The target is a DNA-binding protein from Eubacteriales.

Target sequence: MYNRLLNAMKEKNITITQIANLLGCRVATASDKINGVVDCGFYFDEATKIKNVFFPEYDIEYLFQREKRIA

Starting nanobody, numbered sequentially along the chain: QVQLVESGGGVVQTGDSLMLSCTVSGHTLSTITVGWFRQTPRKQREFVAAILGKYNITIYGNSVKGRFTVSRDNAKNMVYLRMNSLKPEDTAVYFCAVDLNLERSPFYPRYYDYWGQGTQVTVSS

In silico complex, binder last:
Amino acid sequence: MYNRLLNAMKEKNITITQIANLLGCRVATASDKINGVVDCGFYFDEATKIKNVFFPEYDIEYLFQREKRIA
Amino acid sequence: QVQLVESGGGVVQTGDSLMLSCTVSGHTLSTITVGWFRQTPRKQREFVAAILGKYNITIYGNSVKGRFTVSRDNAKNMVYLRMNSLKPEDTAVYFCAVDLNLERSPFYPRYYDYWGQGTQVTVSS
């Protein structure tokens, strides 16, 4: 679960749809990665793209720190 | 070579609507980012809105979200900024700009490679 990313998205009004469009994936796929529904997170190139386009002021290691989701 | 010409500025009253246009020469809109910025004499250029052509993403500054809409006509190579519910605080020179690098943030003026000359928008009380 990417809690820091979710908080940054709320602060800047960035939607999951915008993230999905940037990555070229379905909204559900982006949502599942962000909320920790799936074990695979963002690849480094995906995380880099999100950081550089929407959150340039954030440190990427801070922004994409994960908290495990217990099924 | 990319050239940008803004038009549609003018003097309007609080609450009015206005539409700015940006004609983009020398590039296809679907491969670039076009951003709108505004500037008053005492402030740095403020991000207003952008359309990320490759991703078809629109994004807005917090002060204009819900009031302004950016759109484009790819066939005419034109980008539009429709401004609704205008306030005196929206008074500024408005610039369109092009970023040729699709992997950079649209928020920062320093990332834009080409700039128009600007068009004045004045909102009276």

Every structure and every outcome described here is computed, not measured in a laboratory.

## Trial 1: positions 57, 105 and 107

The template is, at first, the starting design. Three changes are made together: Ile57 to Leu in CDR2, and Ser105 to Tyr and Phe107 to Asp in CDR3. Ile57 packs against the target's Gln18, Asn21, Leu22 and Phe54. Ser105 shares a backbone-to-backbone hydrogen bond with Asn52, and its side chain bonds to the backbone of Val53 while resting on Val53 and Pro56. Phe107 covers Lys12, Phe54 and Pro56.

Assuming the binder acquires all three changes, the complex is predicted to be far less stable, so the template stands. The model cannot place the variant on the target with confidence, and no new contacts can be read. One likely contributor is the negative charge of Asp107, which suits the nonpolar surfaces of Phe54 and Pro56 poorly.

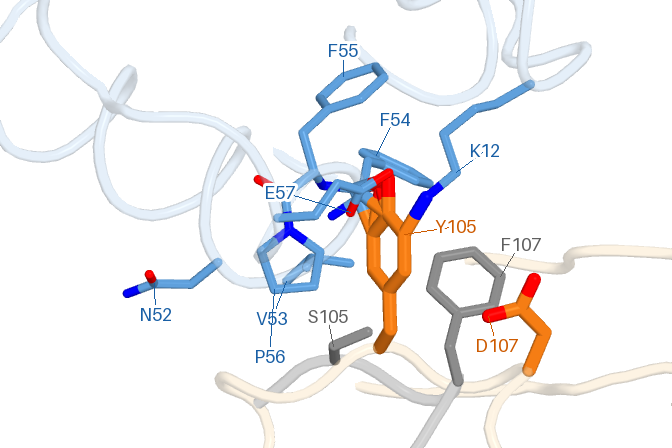
Ser105 to Tyr and Phe107 to Asp near the target's Lys12, Val53, Phe54 and Pro56, with the old side chains gray, the new ones orange and the target's residues blue. Dashes in these pictures mark polar contacts in a single prediction; the discussion ignores those that don't recur across predictions.

## Trial 2: positions 55 and 108

Tyr55 to Asn in CDR2 is paired with Tyr108 to Phe in CDR3. Tyr55 packs on the target's Leu22 and hydrogen-bonds to Lys49; Tyr108 lies against Pro56.

The double variant, set against the template, is predicted to be a much weaker binder of the target, and the template is kept. Its position on the target is too uncertain to describe. Asn55 is small and polar, so it probably covers Leu22 less well than an aromatic ring does.

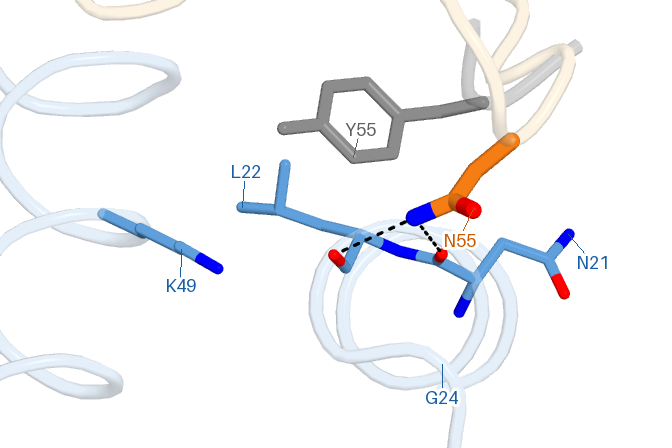
Tyr55 to Asn beside the target's Asn21, Leu22 and Lys49.

## Trial 3: positions 104 and 106

Two CDR3 neighbors change: Arg104 to Ser and Pro106 to Val. Arg104 only grazes the target's Asn52 and Val53, while Pro106 packs on Val53.

With these changes, the binder is predicted to hold the target far more loosely. The template is unchanged, and the variant has no reliable modelled contacts. Val106 is still nonpolar, so the contacts do not explain why the predicted loss is so large.

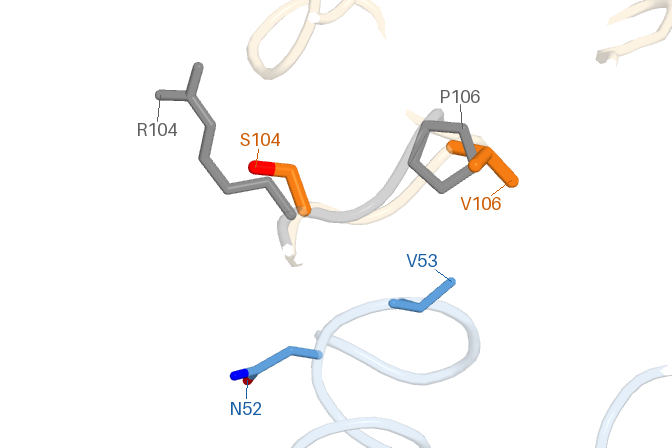
Arg104 to Ser and Pro106 to Val beside the target's Asn52 and Val53.

## Trial 4: positions 104 and 108

Arg104 to Val removes a positive charge from a residue in slight contact with the target's Asn52 and Val53. Tyr108 to Asn alters the residue resting on Pro56.

When both changes are applied, contact with the target should weaken greatly, by prediction, and neither is carried forward. No dependable placement emerges. Asn108 has no ring to lay against Pro56, which may be part of the cause.

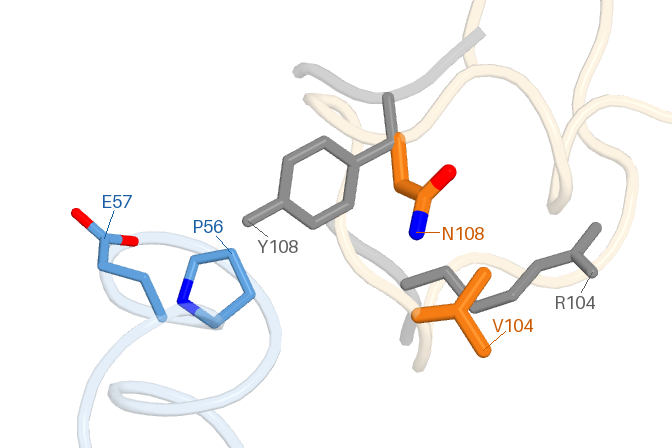
Tyr108 to Asn and Arg104 to Val, with the target's Pro56 and Glu57.

## Trial 5: positions 55 and 108

Tyr55 to Glu is combined with Tyr108 to Met. In the template, Tyr55 packs on the target's Leu22 and hydrogen-bonds to Lys49, and Tyr108 packs on Pro56.

Assuming the binder acquires this pair, the complex is predicted to be far less stable, and the template remains. The variant's contacts cannot be assigned. Glu55 carries a charge opposite to that of Lys49, but it lacks the nonpolar ring that covers Leu22; that loss may matter more.

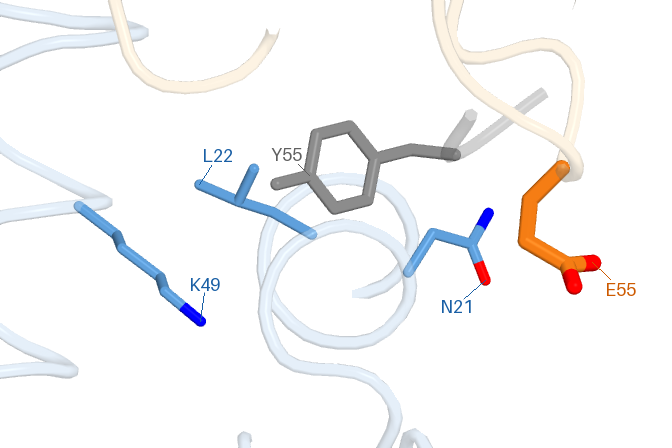
Tyr55 to Glu beside the target's Asn21, Leu22 and Lys49.

## Trial 6: positions 106 and 108

Pro106 to Asn replaces the residue packed on the target's Val53, and Tyr108 to Phe replaces the one on Pro56, removing a hydroxyl but keeping the ring.

This variant, set against the template, is predicted to be a much weaker binder of the target. Neither change is kept, and the modelled position is not trustworthy. A polar Asn106 is probably a poorer partner for nonpolar Val53, though the pair cannot be separated.

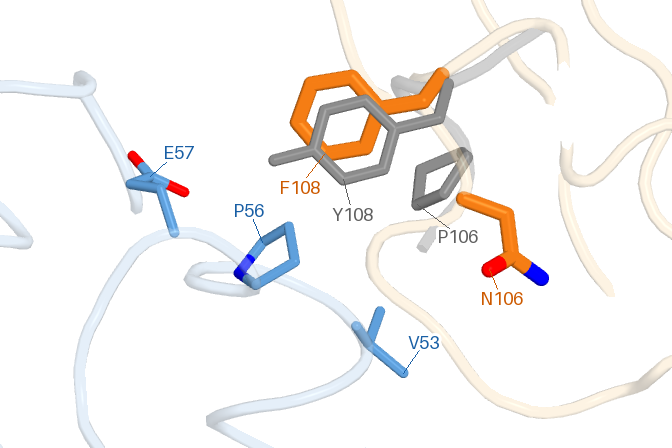
Tyr108 to Phe and Pro106 to Asn, laid onto the earlier design's pose near the target's Val53 and Pro56.

## Trial 7: positions 104 and 105

Arg104 to Asn affects a residue that brushes the target's Asn52 and Val53. Ser105 to Leu affects the residue that bonds to Asn52 through its backbone and to the Val53 backbone through its side chain, while packing on Val53 and Pro56.

With both changes, the binder is predicted to hold the target far more loosely, so the template continues. The model settles on no firm arrangement. Leu105 has no hydroxyl, so it cannot make the side-chain hydrogen bond to Val53, a plausible source of the loss.

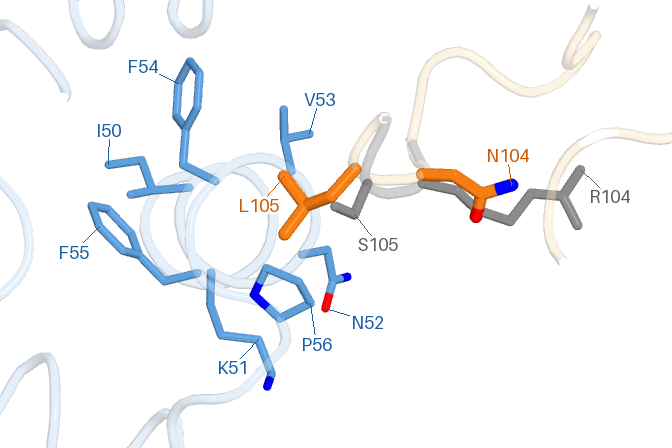
Ser105 to Leu and Arg104 to Asn, laid onto the earlier design's pose near the target's Asn52, Val53 and Pro56.

## Trial 8: positions 52, 59 and 105

Leu52 to Met and Ile59 to Met in CDR2 join Ser105 to Phe in CDR3. Leu52 has slight contact with the target's Val53, and Ile59 packs on Phe54. Ser105 makes its two hydrogen bonds, to Asn52 and Val53, and packs on Val53 and Pro56.

When the three changes are applied, contact with the target should weaken greatly, according to the prediction. The template is retained, and the variant's own contacts stay unresolved. Phe105 is much larger than Ser and has no hydroxyl, which may be hard to accommodate here.

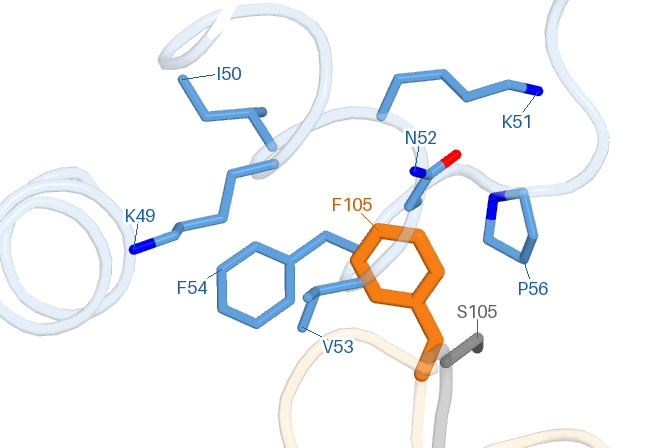
Ser105 to Phe, laid onto the earlier design's pose near the target's Asn52, Val53 and Pro56.

## Trial 9: positions 105 and 107

Ser105 to Tyr is made with Phe107 to Leu. Ser105 is the residue hydrogen-bonded to the target's Asn52 and Val53; Phe107 packs on Lys12, Phe54 and Pro56.

Assuming the binder acquires both changes, the complex is predicted to be far less stable, and the template is not replaced. Nothing definite can be said of the new contacts. Tyr105 does have a hydroxyl, so its bulk may be the problem, but Leu107 also gives up an aromatic ring.

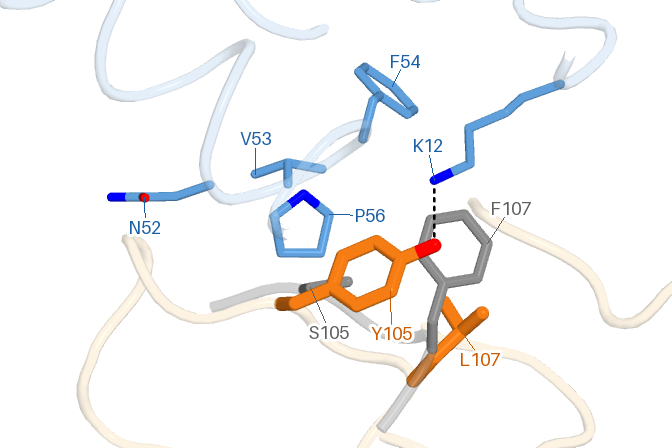
Ser105 to Tyr and Phe107 to Leu near the target's Lys12, Val53, Phe54 and Pro56.

## Trial 10: positions 107 and 108

Phe107 to Gly and Tyr108 to Val alter adjacent CDR3 residues. Phe107 packs on the target's Lys12, Phe54 and Pro56, and Tyr108 also packs on Pro56.

The variant, set against the template, is predicted to be a much weaker binder of the target; the template stays. Its placement is left in doubt. Gly107 has no side chain to cover Phe54, which probably contributes.

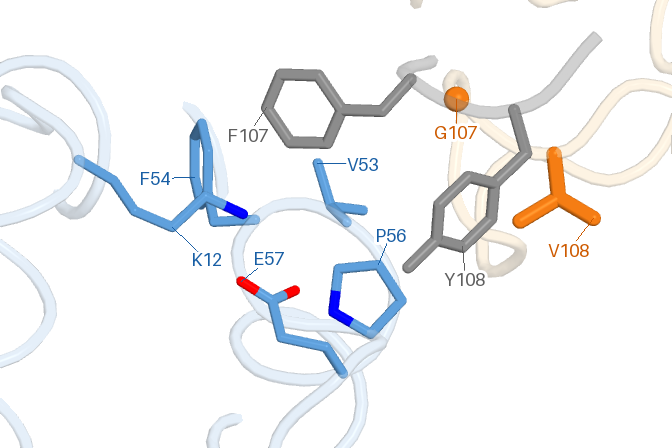
Phe107 to Gly and Tyr108 to Val near the target's Lys12, Phe54 and Pro56.

## Trial 11: positions 102 and 105

Leu102 to Phe enlarges a CDR3 residue that just reaches the target's Val53. Ser105 to Thr adds a methyl group to the residue that bonds to Asn52 and Val53 and packs on Val53 and Pro56.

With these changes, the binder is predicted to hold the target far more tightly. Both are carried forward into a new template. Thr105 keeps both hydrogen bonds and the packing of Ser105, while Phe102 has no lasting contact with the target. Thr is still small and still has a hydroxyl, which likely explains why the contacts survive, but not why the predicted gain is so large.

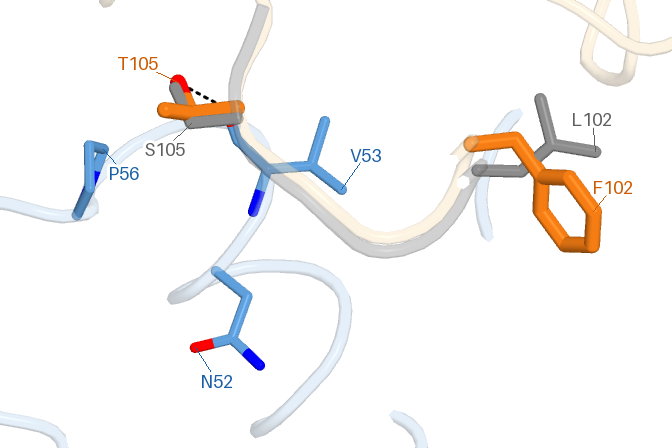
Ser105 to Thr and Leu102 to Phe near the target's Asn52, Val53 and Pro56.

## Trial 12: positions 58, 104 and 108

Thr58 to Ile in CDR2 changes a residue whose backbone hydrogen-bonds to the target's Gln18. Arg104 to Lys keeps the positive charge beside Asn52 and Val53, and Tyr108 to Gly strips the side chain from Pro56.

When these changes are applied, contact with the target should weaken greatly, the prediction says, so the template from trial 11 stands. No confident contacts replace the old ones. The loss of the side chain at 108 is a reasonable suspect, but the three changes are not separated.

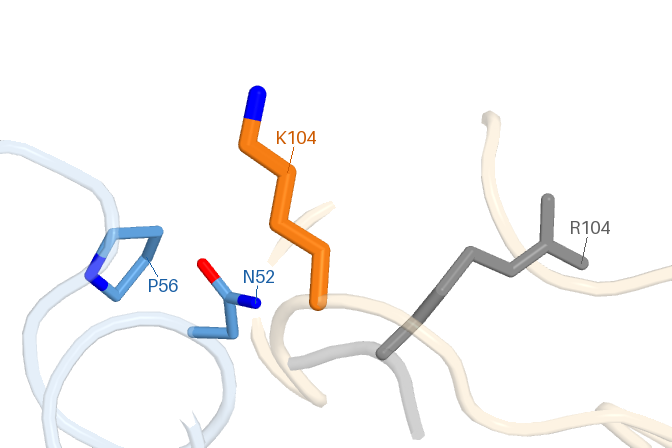
Arg104 to Lys, laid onto the earlier design's pose near the target's Asn52 and Pro56.

## Trial 13: positions 54, 104 and 107

Lys54 to Arg in CDR2 changes a residue with no lasting target contact. Arg104 to Asn alters one that lightly touches the target's Asn52 and Val53. Phe107 to Tyr alters the aromatic residue that, in this template, packs on Lys12 and Phe54.

Assuming the binder acquires all three, the complex is predicted to be more stable, and all three enter the template. Tyr107 packs on Lys12, Phe54 and also Pro56; Asn104 keeps its light touch, and Arg54 still makes no lasting contact. Elsewhere, Ile59 loses its packing on Ile14, and Thr105 its backbone bond with Asn52. Keeping an aromatic ring at 107 probably helps preserve that contact, though the gain belongs to the set.

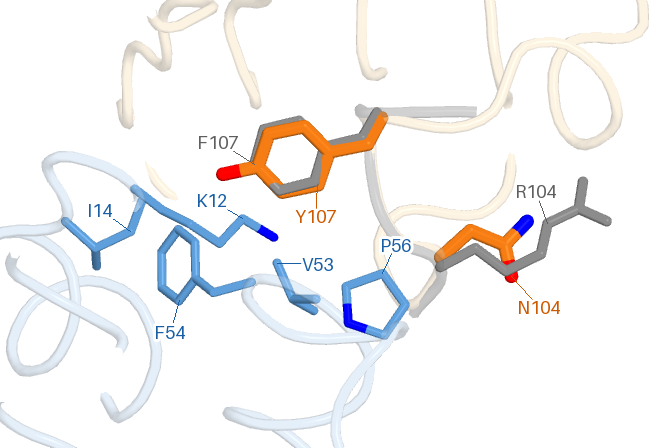
Phe107 to Tyr and Arg104 to Asn near the target's Lys12, Val53, Phe54 and Pro56.

## Trial 14: positions 55, 57 and 107

Tyr55 to Asn, Ile57 to Tyr and Tyr107 to His change three contact residues. Tyr55 packs on the target's Leu22 and Lys49, Ile57 on Gln18, Asn21, Leu22 and Phe54, and Tyr107 on Lys12, Phe54 and Pro56.

The triple variant, set against the template, is predicted to be a much weaker binder of the target. None of the changes is kept, and the model gives no secure view of the interface. As in trial 2, small, polar Asn55 may leave Leu22 poorly covered, but the other two changes could matter as much.

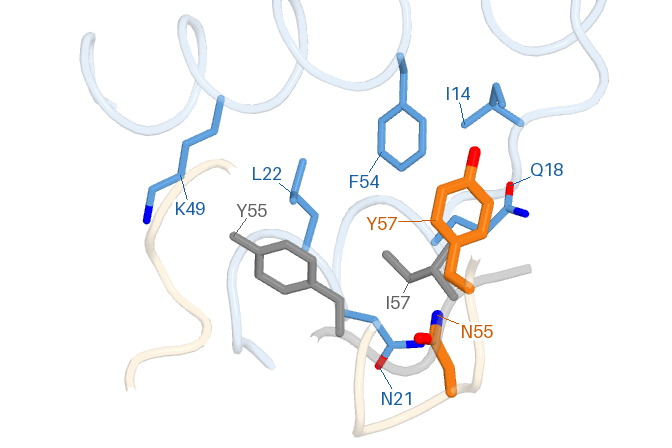
Ile57 to Tyr and Tyr55 to Asn near the target's Gln18, Leu22, Lys49 and Phe54.

## Trial 15: positions 57, 103 and 105

Three residues become Trp: Ile57, Glu103 and Thr105. Ile57 packs on the target's Gln18, Asn21, Leu22 and Phe54. Glu103 has a glancing contact with Asn52 and Val53. Thr105 bonds to the Val53 backbone through its side chain and packs on Val53 and Pro56.

With these changes, the binder is predicted to hold the target far more loosely, leaving the template as it was. The variant's contacts remain undetermined. Trp105 is large and lacks the hydroxyl of Thr, so it is probably a poor substitute.

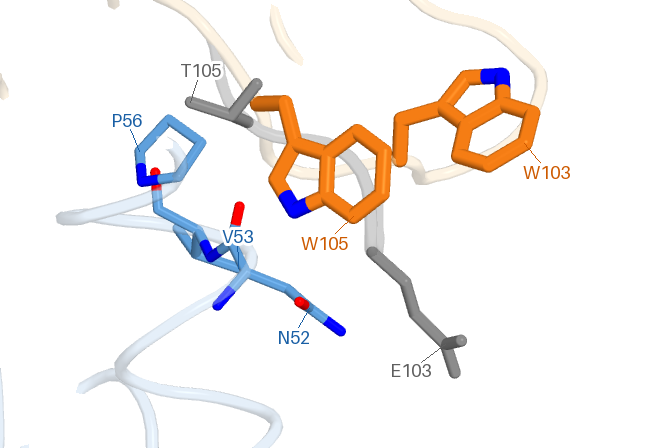
Thr105 to Trp and Glu103 to Trp, laid onto the earlier design's pose near the target's Asn52, Val53 and Pro56.

## Trial 16: positions 99 and 102

Asp99 to Leu and Phe102 to Leu both fall in CDR3, at residues with no lasting contact with the target. The second restores the residue found in the starting design.

When both changes are applied, contact with the target should strengthen, by prediction, and both join the template. Leu102 lightly touches Val53, while Leu99 still has no lasting contact. Elsewhere, Tyr55 gains packing on Asn21 and Thr105 regains its backbone bond with Asn52, but Lys65, a framework residue, loses a hydrogen bond to Asn13. These shifts do not show which change is responsible.

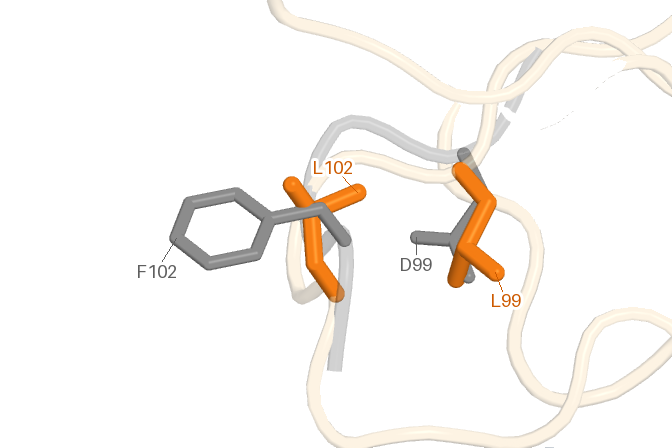
Phe102 to Leu and Asp99 to Leu, with no target residue close enough to be drawn.

## Trial 17: positions 102, 105 and 107

Leu102 to Val shortens a side chain that touches the target's Val53 lightly. Thr105 to Met replaces the residue bonded to Asn52 and Val53, and Tyr107 to Arg replaces the ring packed on Lys12, Phe54 and Pro56.

Assuming the binder acquires these changes, the complex is predicted to be far less stable, and the template holds. The new side chains have no well-defined partners. Arg107 would bring a positive charge toward the target's positively charged Lys12, a likely handicap.

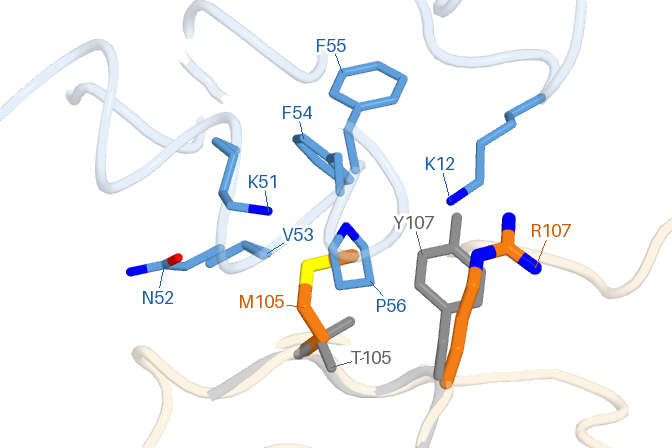
Thr105 to Met and Tyr107 to Arg, laid onto the earlier design's pose near the target's Lys12, Val53, Phe54 and Pro56.

## Trial 18: positions 56, 105 and 107

Asn56 to Leu in CDR2 changes a residue in marginal contact with the target's Asn21. Thr105 to Ala and Tyr107 to His change two central CDR3 contacts, the first with Asn52, Val53 and Pro56, the second with Lys12, Phe54 and Pro56.

The variant, set against the template, is predicted to be a much weaker binder of the target, so the template does not change. Its contacts cannot be modelled with confidence. Ala105 is small like Ser but has no hydroxyl, which suggests that small size alone is not enough there.

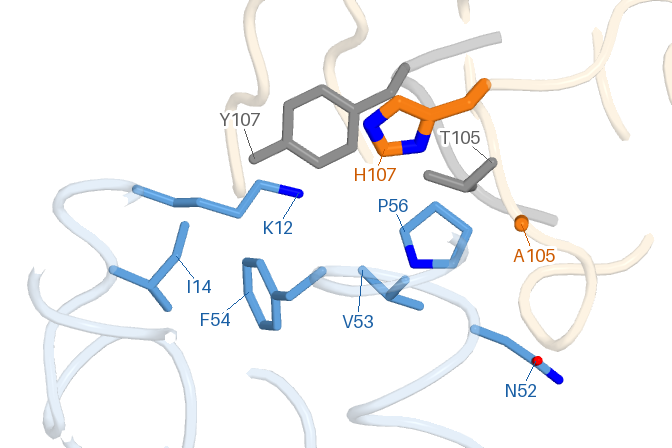
Tyr107 to His and Thr105 to Ala near the target's Lys12, Val53, Phe54 and Pro56.

## The final design

The best design is the template left by trial 16. It differs from the starting nanobody by Arg54, Leu99, Asn104, Thr105 and Tyr107, and is predicted to bind far more strongly.

Final sequence: QVQLVESGGGVVQTGDSLMLSCTVSGHTLSTITVGWFRQTPRKQREFVAAILGRYNITIYGNSVKGRFTVSRDNAKNMVYLRMNSLKPEDTAVYFCAVLLNLENTPYYPRYYDYWGQGTQVTVSS

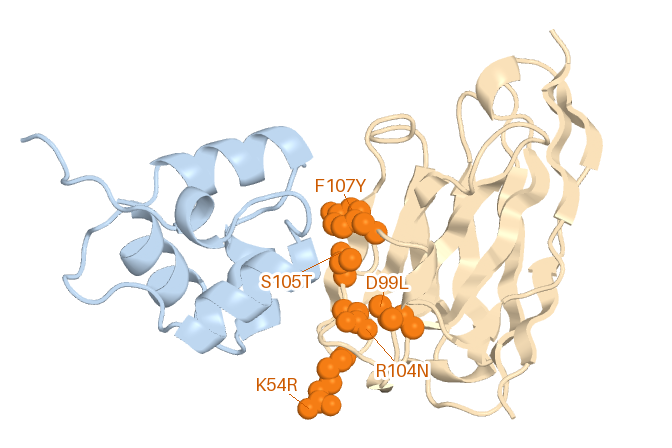
The whole final complex, with the target pale blue, the binder pale orange and the side chains that differ from the start shown as orange spheres.

## What this target wants from a binder

The predictions favor a binder that covers the target's nonpolar patches from two sides. From CDR2, Tyr55 covers Leu22 and reaches Lys49, Ile57 packs among Gln18, Asn21, Leu22 and Phe54, and Ile59 adds to the cover on Phe54. From CDR3, residues 105 to 108 meet Val53, Phe54 and Pro56.

Position 105 appears to need a small side chain with a hydroxyl. Ser and Thr both make the hydrogen bond to the Val53 backbone, whereas Tyr, Leu, Phe, Trp, Met and Ala all appear only in weakened sets. Position 107 favors a Phe or Tyr ring; Asp, Leu, Gly, His and Arg fare badly in combination. At 55, Tyr is favored over Asn or Glu, and at 57, Ile over Leu, Tyr or Trp. Pro106 and Tyr108 are also best left alone on this evidence, since every set that changes either one is predicted to be much weaker. No change at these positions is tested by itself, so these remain preferences rather than proven rules.

The edge of the interface looks more forgiving. Positions 54, 99, 102 and 104 all change in sets predicted to improve binding. Asn104 appears in one such set and also in a weakened one beside Leu105, so its company may matter.

What to avoid, then, is replacing the central contact residues with side chains of different character, above all several at once. The predictions favor keeping those contacts, making only close substitutions such as Ser105 to Thr or Phe107 to Tyr, and exploring more freely around them.